# Side-chain changes in a nanobody against a pyridoxamine 5'-phosphate oxidase family protein

The site posed a problem of charge and shape: a binder had to cover a surface rich in acidic side chains, with arginines, small polar residues and a few nonpolar groups among them. The target was a pyridoxamine 5'-phosphate oxidase family protein from Geodermatophilaceae, possibly one domain of it, and the binder was a nanobody. All structures and effects on binding came from a structure prediction model, and none was measured.

Target sequence: MSEPNAPVGIMSEEECWERLRSTPIGRVAMSIGNEVEVFPVNYEVKEDAIFLRTAEGTKLFGIAIGRPVAMEIDDWDDVQGWSVIAKCTARMLDHEEEKREADGVSLQAWVPTRKNVIVKLTPTKVSGRVFTFGDEPEDPWQ

Starting nanobody: EVQLVESGGGLVQAGGSLRLSCVASGITVKDRMMAWYRQPPGNERDWVATIGRGSSGYADSVKGRFTVSRDNAKNTLYLQMNSLEPEDTATYYCWDVTRNIWGQGTLVTVSS

Predicted structure:
């Protein structure tokens, strides 16, 4: 929720969800052992959940069972940019769960020649920032 | 300054079609994340469609019926609405996602 006097550069939860619903491509980050993996995903928001289809789903999300994952989206121009992070838990959907929970989700597979799974990300925390480029504040003290 | 001006709304019979336009100034629409939202009477603003750098996204309720596109030469975003239903009645808004700038809206009324 946006607060009346929120600091410059902090997005309300509503503003974050507007971007999540409106941005078709993001990045998922997860911890595997002592390393962090980051990969691009096409995703779709339905209600309060995020859906992605991936040929790597069983391999990557099977390793991440019980661990948080993060999805990040951003965009910018020469004046402003923004970034939203959704911290999520992940669950791979079987065929029956796809019918129940992902009805209407239309995602293309990244590698169409392999079996793909739908992964449901359930956000537990959503936050975002806005950045203004090129502005220098006045310094009344020099 | 950035300004977005929507047009093309009006009264249409169910099953009909309309094309909405959003003319931008102060920005170039090419490769820019732009979206359409709508606000039905007495309801909250709902996402309709987004066009990004290489893909487009649509709300479930409009998939297969609505198409978002842009004409870079005219600096204009379009929403083609086909097979309109009374539930599509709303004020439609164009949104520049990066600058968080909204147009003033154009009213679409679908009669049964």
């Amino acid at each position: 929720m946006s607060e009346p006097n929120a600091p410059v550069g902090i997005m309300s939860e509503e503003e974050c969800w507007e971007r999540l619903r409106s941005t078709p491509i993001g990045r998922v980050a997860m911890s595997i052992g002592n390393e962090v993996e980051v990969f691009p995903v096409n995703y779709e928001v339905k209600e309060d959940a995020i859906f992605l289809r991936t040929a790597e789903g069983t391999k990557l999300f099977g390793i991440a069972i019980g661990r948080p994952v993060a999805m990040e989206i951003d965009d910018w121009d020469d004046v402003q940019g923004w970034s939203v992070i959704a911290k999520c838990t992940a669950r791979m959907l079987d065929h029956e769960e796809e019918k129940r929970e992902a009805d209407g989700v239309s995602l293309q597979a990244w590698v169409p020649t392999r079996k793909n799974v739908i992964v449901k990300l359930t956000p537990t925390k959503v936050s975002g920032r806005v950045f203004t480029f090129g502005d220098e504040p006045e310094d009344p003290w020099q | 300054e950035v300004q977005l001006v929507e047009s093309g709304g009006g009264l249409v019979q169910a099953g009909g079609s309309l094309r909405l336009s959003c003319v931008a100034s102060g920005i170039t629409v090419k490769d820019r994340m732009m979206a359409w939202y709508r606000q039905p009477p007495g309801n909250e603003r709902d996402w309709v469609a987004t066009i990004g750098r290489g893909s487009s996204g649509y709300a479930d309720s409009v998939k297969g019926r609505f198409t978002v596109s842009r004409d870079n030469a005219k600096n204009t975003l379009y929403l083609q609405m086909n097979s309109l239903e009374p539930e599509d009645t709303a004020t439609y808004y164009c949104w520049d996602v990066t600058r968080n700038i909204w147009g003033q809206g154009t009213l679409v009324t679908v009669s049964s």

Residues were numbered sequentially along each chain, not by an antibody scheme. Every mutation was in the nanobody and was made on the running best, initially the starting design.

Step 1. W95Y+R99K+N100Y changed CDR3. Trp95 had packed against target Glu18 and Arg19, Arg99 had formed salt bridges with target Asp77 and Asp78, and Asn100 had grazed target Glu15 and Arg19. By the model's reckoning, the variant was a far weaker binder than the running best and was dropped. It could not be placed reliably, leaving the responsible mutation unknown.

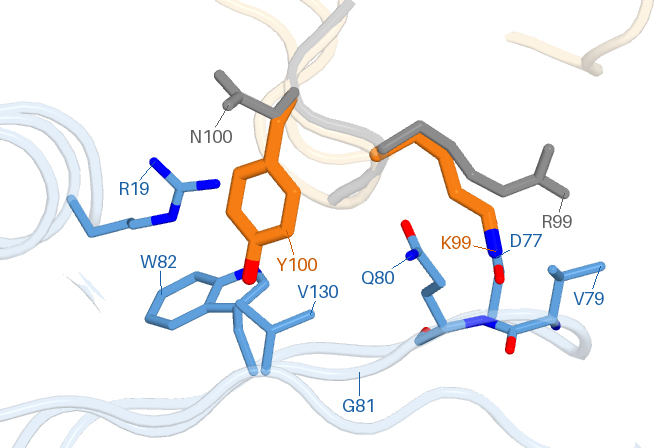
N100Y and R99K laid onto the earlier design's pose near target Arg19, Asp77 and Gln80, with old side chains gray, new ones orange and target residues blue. The close-ups each come from a single predicted structure, whose polar contacts are dashed; a bond that most other predictions lack is treated as absent in the text.

Step 2. M33Q+A35V+T98I altered CDR1 and CDR3. Met33 had packed against target Thr23 and Asp75, Ala35 had lacked a steady contact, and Thr98 had rested on target Trp76, Asp77 and Trp82. The set was a predicted winner for binding and became the running best. Gln33 hydrogen-bonded to target Thr23, Val35 reached Ser22, and Ile98 covered Asp75, Trp76, Asp77 and Gln80. Together these gains probably outweighed the loss of the nanobody's Tyr37 hydrogen bond to Ser22 and its Arg99 salt bridge to Asp78.

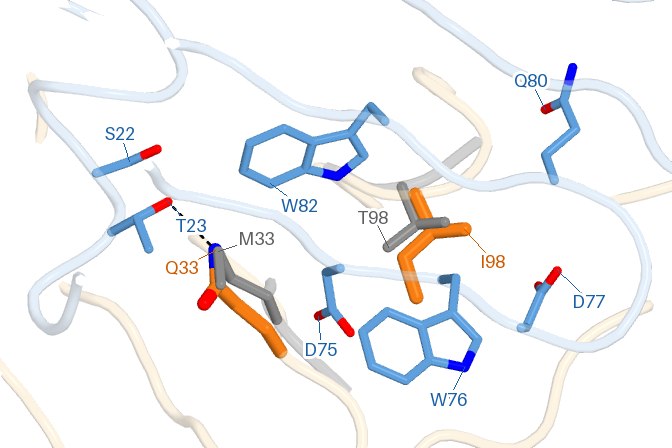
T98I and M33Q with target Thr23, Asp75, Trp76, Asp77 and Gln80.

Step 3. D31G+Q33R+I98V replaced Asp31, which had no steady contact, Gln33, which bonded to target Thr23, and Ile98, which covered target Asp75 to Asp77 and Gln80. Relative to the running best, it weakened the predicted association and was set aside. Gly31 made no steady contact, Arg33 traded the Thr23 bond for a salt bridge with target Asp75, and the shorter Val98 no longer reached Gln80. The new charge pair apparently did not make up for the lost fit.

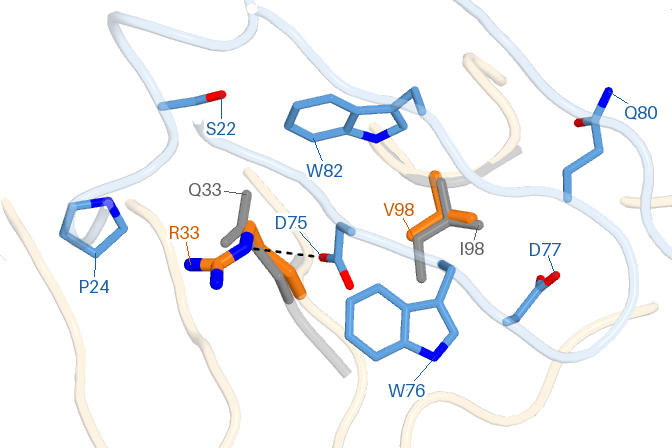
I98V and Q33R with target Asp75, Trp76, Asp77 and Gln80.

Step 4. N100E changed a CDR3 asparagine that only brushed target Glu15 and Arg19. Predicted affinity worsened sharply, and Asn100 was retained. No dependable pose emerged. Repulsion from target Glu15 was a plausible cause, suggesting that even a lightly engaged position could be sensitive to charge.

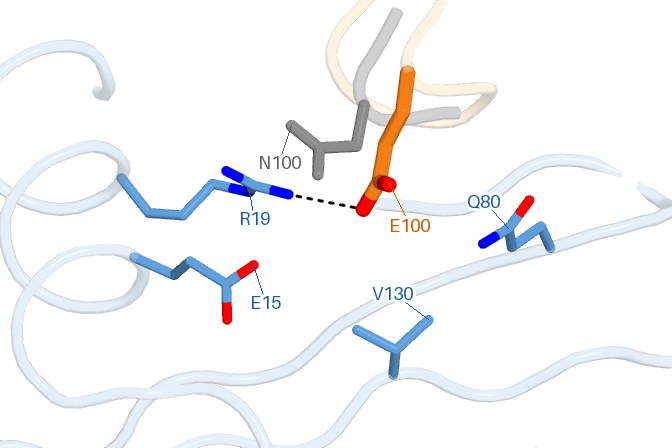
N100E with target Glu15 and Arg19.

Step 5. Q33N+R53F+N100D replaced Gln33, bonded to target Thr23, the CDR2 residue Arg53, paired with target Asp75, and Asn100, near target Glu15 and Arg19. The model judged the variant a far weaker binder, and it was discarded. Asn33 bonded to Asp75 instead, and Phe53 found no steady partner. Asp100 formed a salt bridge with Arg19 but lay close to Glu15, consistent with the repulsion inferred in step 4, although the other mutations may have contributed.

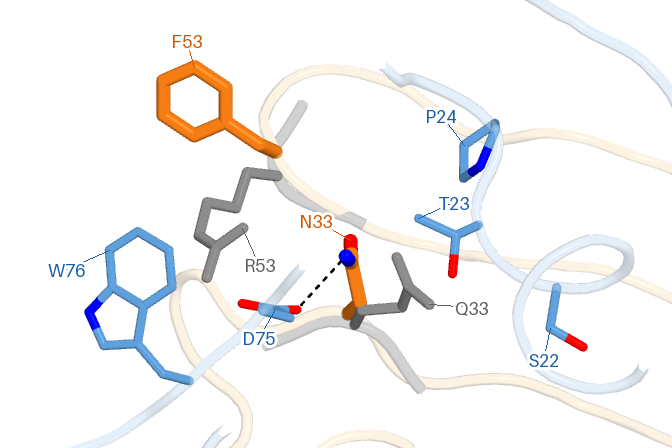
Q33N and R53F with target Thr23, Pro24 and Asp75.

Step 6. R99E reversed the charge of a CDR3 residue that paired with target Asp77 and packed against target Val79 and Gln80. It was a predicted loser for binding by a wide margin, and Arg99 stayed. The model found no convincing arrangement for the complex. A carboxylate facing target Asp77 and Asp78 would probably have turned attraction into repulsion.

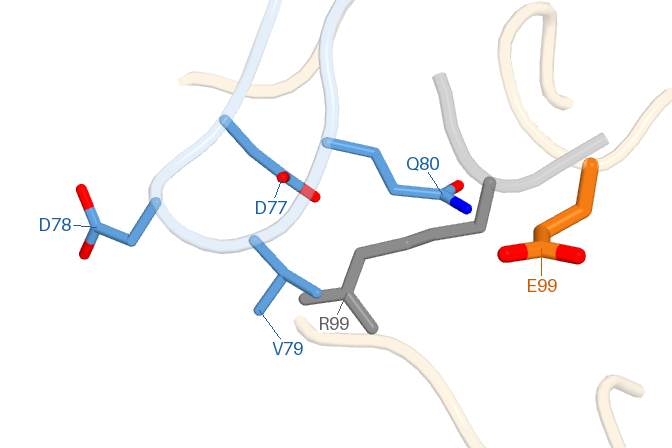
R99E with target Asp77, Asp78, Val79 and Gln80.

Step 7. R32Y+Q33V+V97R replaced Arg32, the CDR1 partner of target Asp77, Gln33, bonded to target Thr23, and Val97, which lay against target Arg19 and Trp82. The modelled association was greatly weakened, and the running best stood. The pose was unresolved. Tyr32 could not form a salt bridge, Val33 had no polar side chain, and Arg97 might have been repelled by Arg19, but these possibilities could not be separated.

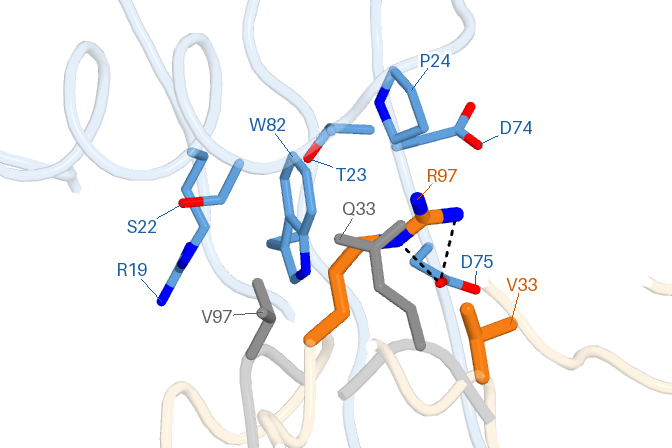
V97R and Q33V with target Arg19, Thr23, Asp75 and Trp82.

Step 8. S55Y enlarged a CDR2 serine that scarcely reached target Ile25. Predicted affinity improved, and the variant became the running best. Tyr55 packed against target Pro24, while nanobody Tyr37 gained packing on target Glu18 and nanobody Arg53 lost its salt bridge with target Asp75. Aromatic rings sit well against proline, which probably explained the benefit of this single mutation.

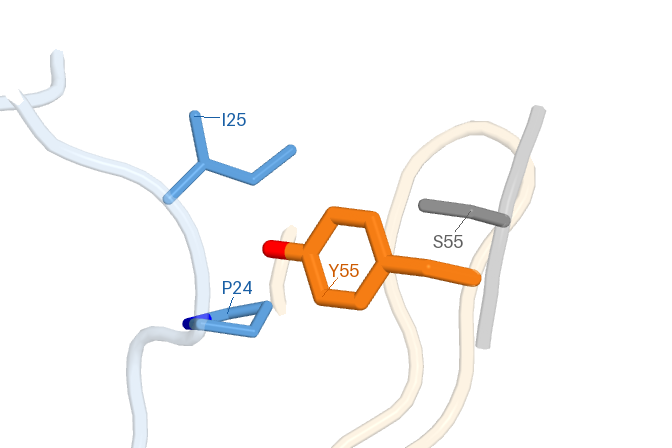
S55Y with target Pro24 and Ile25.

Step 9. Y55D+I98P+R99I replaced Tyr55 on target Pro24, Ile98 on target Asp75 to Asp77 and Gln80, and Arg99, here paired with both target Asp77 and Asp78. By the model's reckoning, the variant bound far more weakly, and it was dropped. Its position on the target was uncertain. Loss of the ring, loss of the positive charge and a proline constraint on CDR3 were all plausible contributors.

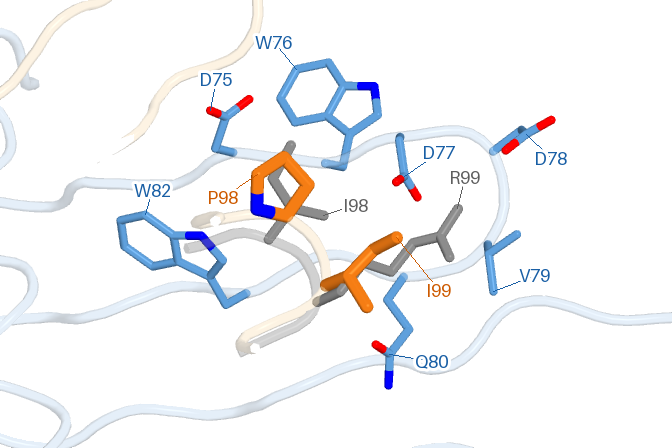
I98P and R99I laid onto the earlier design's pose, with target Asp75 to Gln80 and Trp82.

Step 10. V35A+S56T+I98T restored the starting residues at positions 35 and 98 and changed Ser56, which had no steady contact. Val35 had packed against target Ser22, and Ile98 against target Asp75 to Asp77 and Gln80. The set was a heavy loser for predicted binding and was not kept. Neither Ala35 nor Thr56 held a steady contact, Thr98 touched only Trp76 and Asp77, and nanobody Arg99 slipped off Gln80. This suggested that the added nonpolar bulk at 35, 98 or both had mattered in step 2.

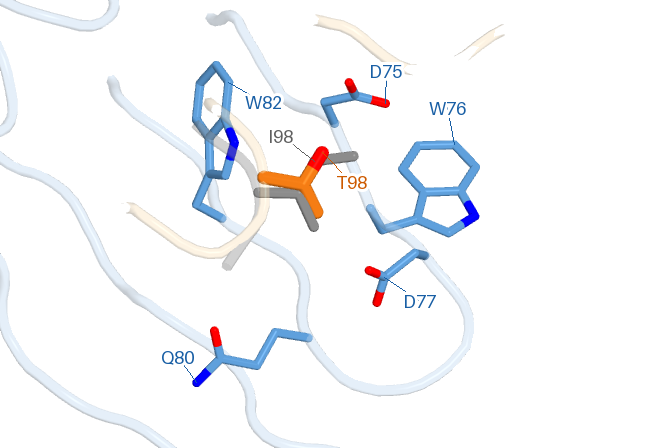
I98T with target Asp75, Trp76, Asp77 and Gln80.

Step 11. G54S+G57A+V97D replaced two CDR2 glycines without steady contacts, along with Val97, which packed against target Arg19 and Trp82. Relative to the running best, it strengthened the predicted association and was carried forward. Ser54 had no steady partner, but Ala57 packed against target Pro24. Asp97 made backbone hydrogen bonds with Arg19 and Trp82, and also packed against Trp82 and bonded to it further, although it lay near the like charge of target Asp75. The added bonding and packing probably outweighed that repulsion, but no mutation could be credited alone.

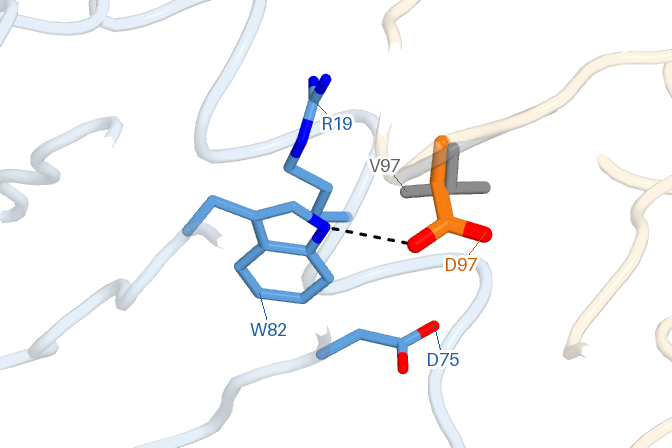
V97D with target Arg19, Asp75 and Trp82.

Step 12. R32K+I98L+R99K made conservative exchanges at Arg32 and Arg99, both paired with target Asp77, and at Ile98, which covered target Asp75 to Asp77 and Gln80. Computed affinity worsened, and the running best was unchanged. Leu98 kept that packing and added a backbone hydrogen bond with Gln80. However, Lys32 had no steady contact, Lys99 bonded only to Gln80, and nanobody Asp97 lost its backbone bond with target Trp82. Arginine's broad guanidinium group appeared to hold Asp77 in a way that lysine's charge alone did not.

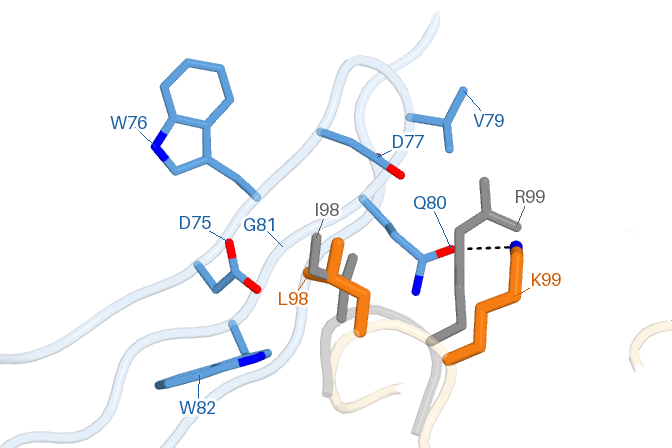
I98L and R99K with target Trp76, Asp77, Gln80 and Trp82.

Step 13. T50R lengthened a CDR2 threonine that hydrogen-bonded to the backbone of target Ser22. The model rated the variant a far weaker binder, and Thr50 was kept. Arg50 preserved that bond and added a salt bridge with target Asp75, while nanobody Trp47 gained a bond to the backbone of target Arg21. Yet Gln33 lost its bond to target Thr23, Asp97 its backbone bond with Trp82, and Arg99 its packing on Gln80. The long side chain probably disturbed the surrounding fit.

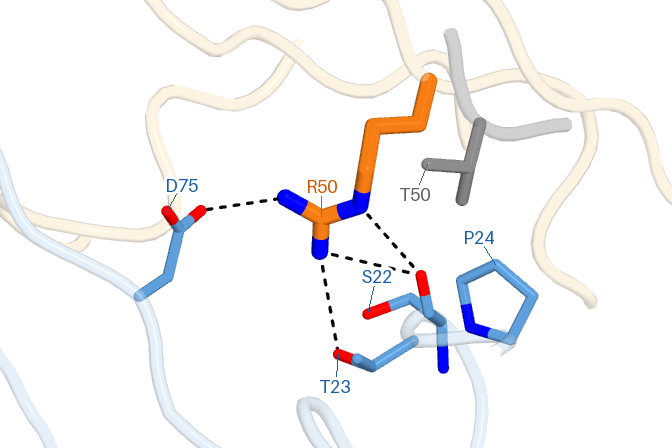
T50R with target Ser22, Thr23, Pro24 and Asp75.

Step 14. R32Y+W95Y+I98F replaced Arg32, paired with target Asp77, Trp95, lying on target Glu18 and Arg19, and Ile98, lying on target Asp75 to Asp77 and Gln80. The combination was predicted to lose badly on binding and was discarded. No trustworthy pose was obtained. R32Y and W95Y had each appeared in an earlier unfavorable set, but neither was tested alone, and crowding by Phe98 was also possible.

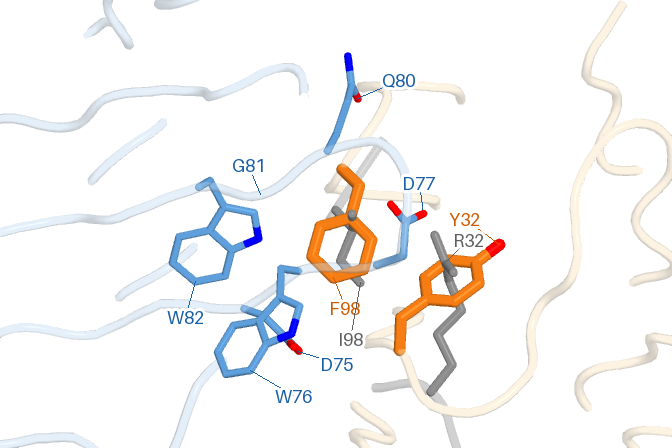
I98F and R32Y with target Asp75, Trp76, Asp77 and Trp82.

Step 15. V35I+T50E+R99K changed Val35 and Thr50, which both met target Ser22, and Arg99, which paired with target Asp77. It greatly weakened the modelled association and was not adopted. The model could not settle on a binding geometry. Larger side chains may have crowded Ser22, and lysine at 99 may again have failed to hold Asp77.

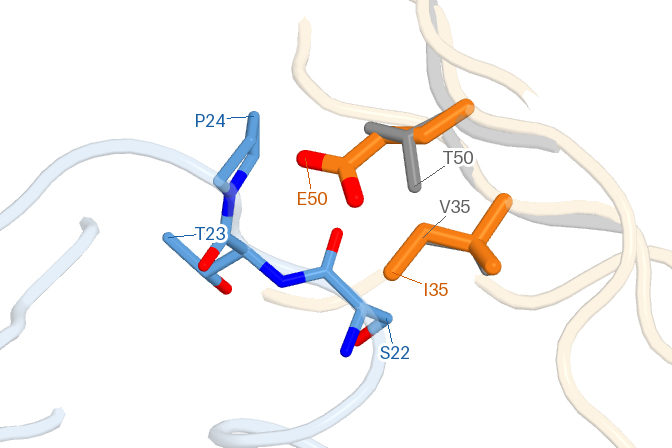
T50E and V35I laid onto the earlier design's pose, with target Ser22, Thr23 and Pro24.

Step 16. T50R+Y55L+R99L replaced Thr50, bonded to the target Ser22 backbone, Tyr55, now resting on target Pro24 and Ile25, and Arg99, paired with target Asp77. Predicted affinity fell steeply, and the running best remained. The new contacts could not be assigned with confidence. T50R had been very unfavorable alone, so the result said little about either leucine.

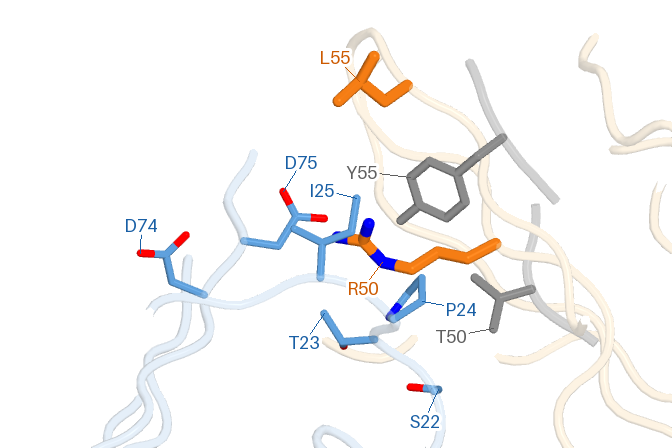
T50R and Y55L with target Ser22, Pro24, Ile25 and Asp75.

The overall best was the design from step 11, carrying M33Q+A35V+G54S+S55Y+G57A+V97D+T98I. It was predicted to bind far better than the starting nanobody, with moderate confidence in the modelled interface.

Final nanobody: EVQLVESGGGLVQAGGSLRLSCVASGITVKDRQMVWYRQPPGNERDWVATIGRSYSAYADSVKGRFTVSRDNAKNTLYLQMNSLEPEDTATYYCWDDIRNIWGQGTLVTVSS

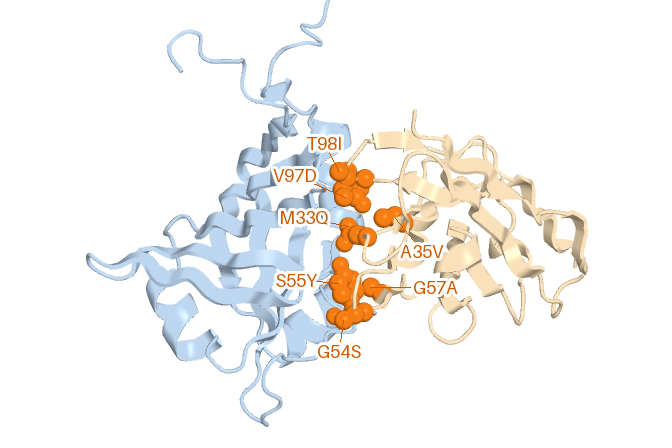
The whole final complex, with the target pale blue, the nanobody pale orange and side chains that differ from the start as orange spheres.

At the target's acidic loop, the predictions favored nanobody arginines at 32 and 99 facing Asp77, with isoleucine at 98 spread over Asp75 to Asp77 and Gln80. Around target Ser22 and Thr23, they favored a close fit from Val35, Thr50 and the hydrogen-bonding Gln33. Target Pro24 and Ile25 suited a tyrosine ring at 55, with a small Ala57 also on Pro24. Nanobody Trp95 lay on target Glu18 and Arg19, Asp97 bonded to Arg19 and Trp82, and a neutral Asn100 ended up bonded to Glu15. The framework added Tyr37 and Trp47 against the same stretch of helix.

The predictions disfavored acids at nanobody positions 99 and 100, long charged side chains at 50, and sets that swapped the Asp77-facing arginines for lysine or shrank the packing at 35 and 98. Only the preferences at 50, 55, 99 and 100 were supported by single mutations. New salt bridges to target Asp75 did not improve predicted binding when neighboring contacts were lost, so the site appeared to need a close fit as well as complementary charge.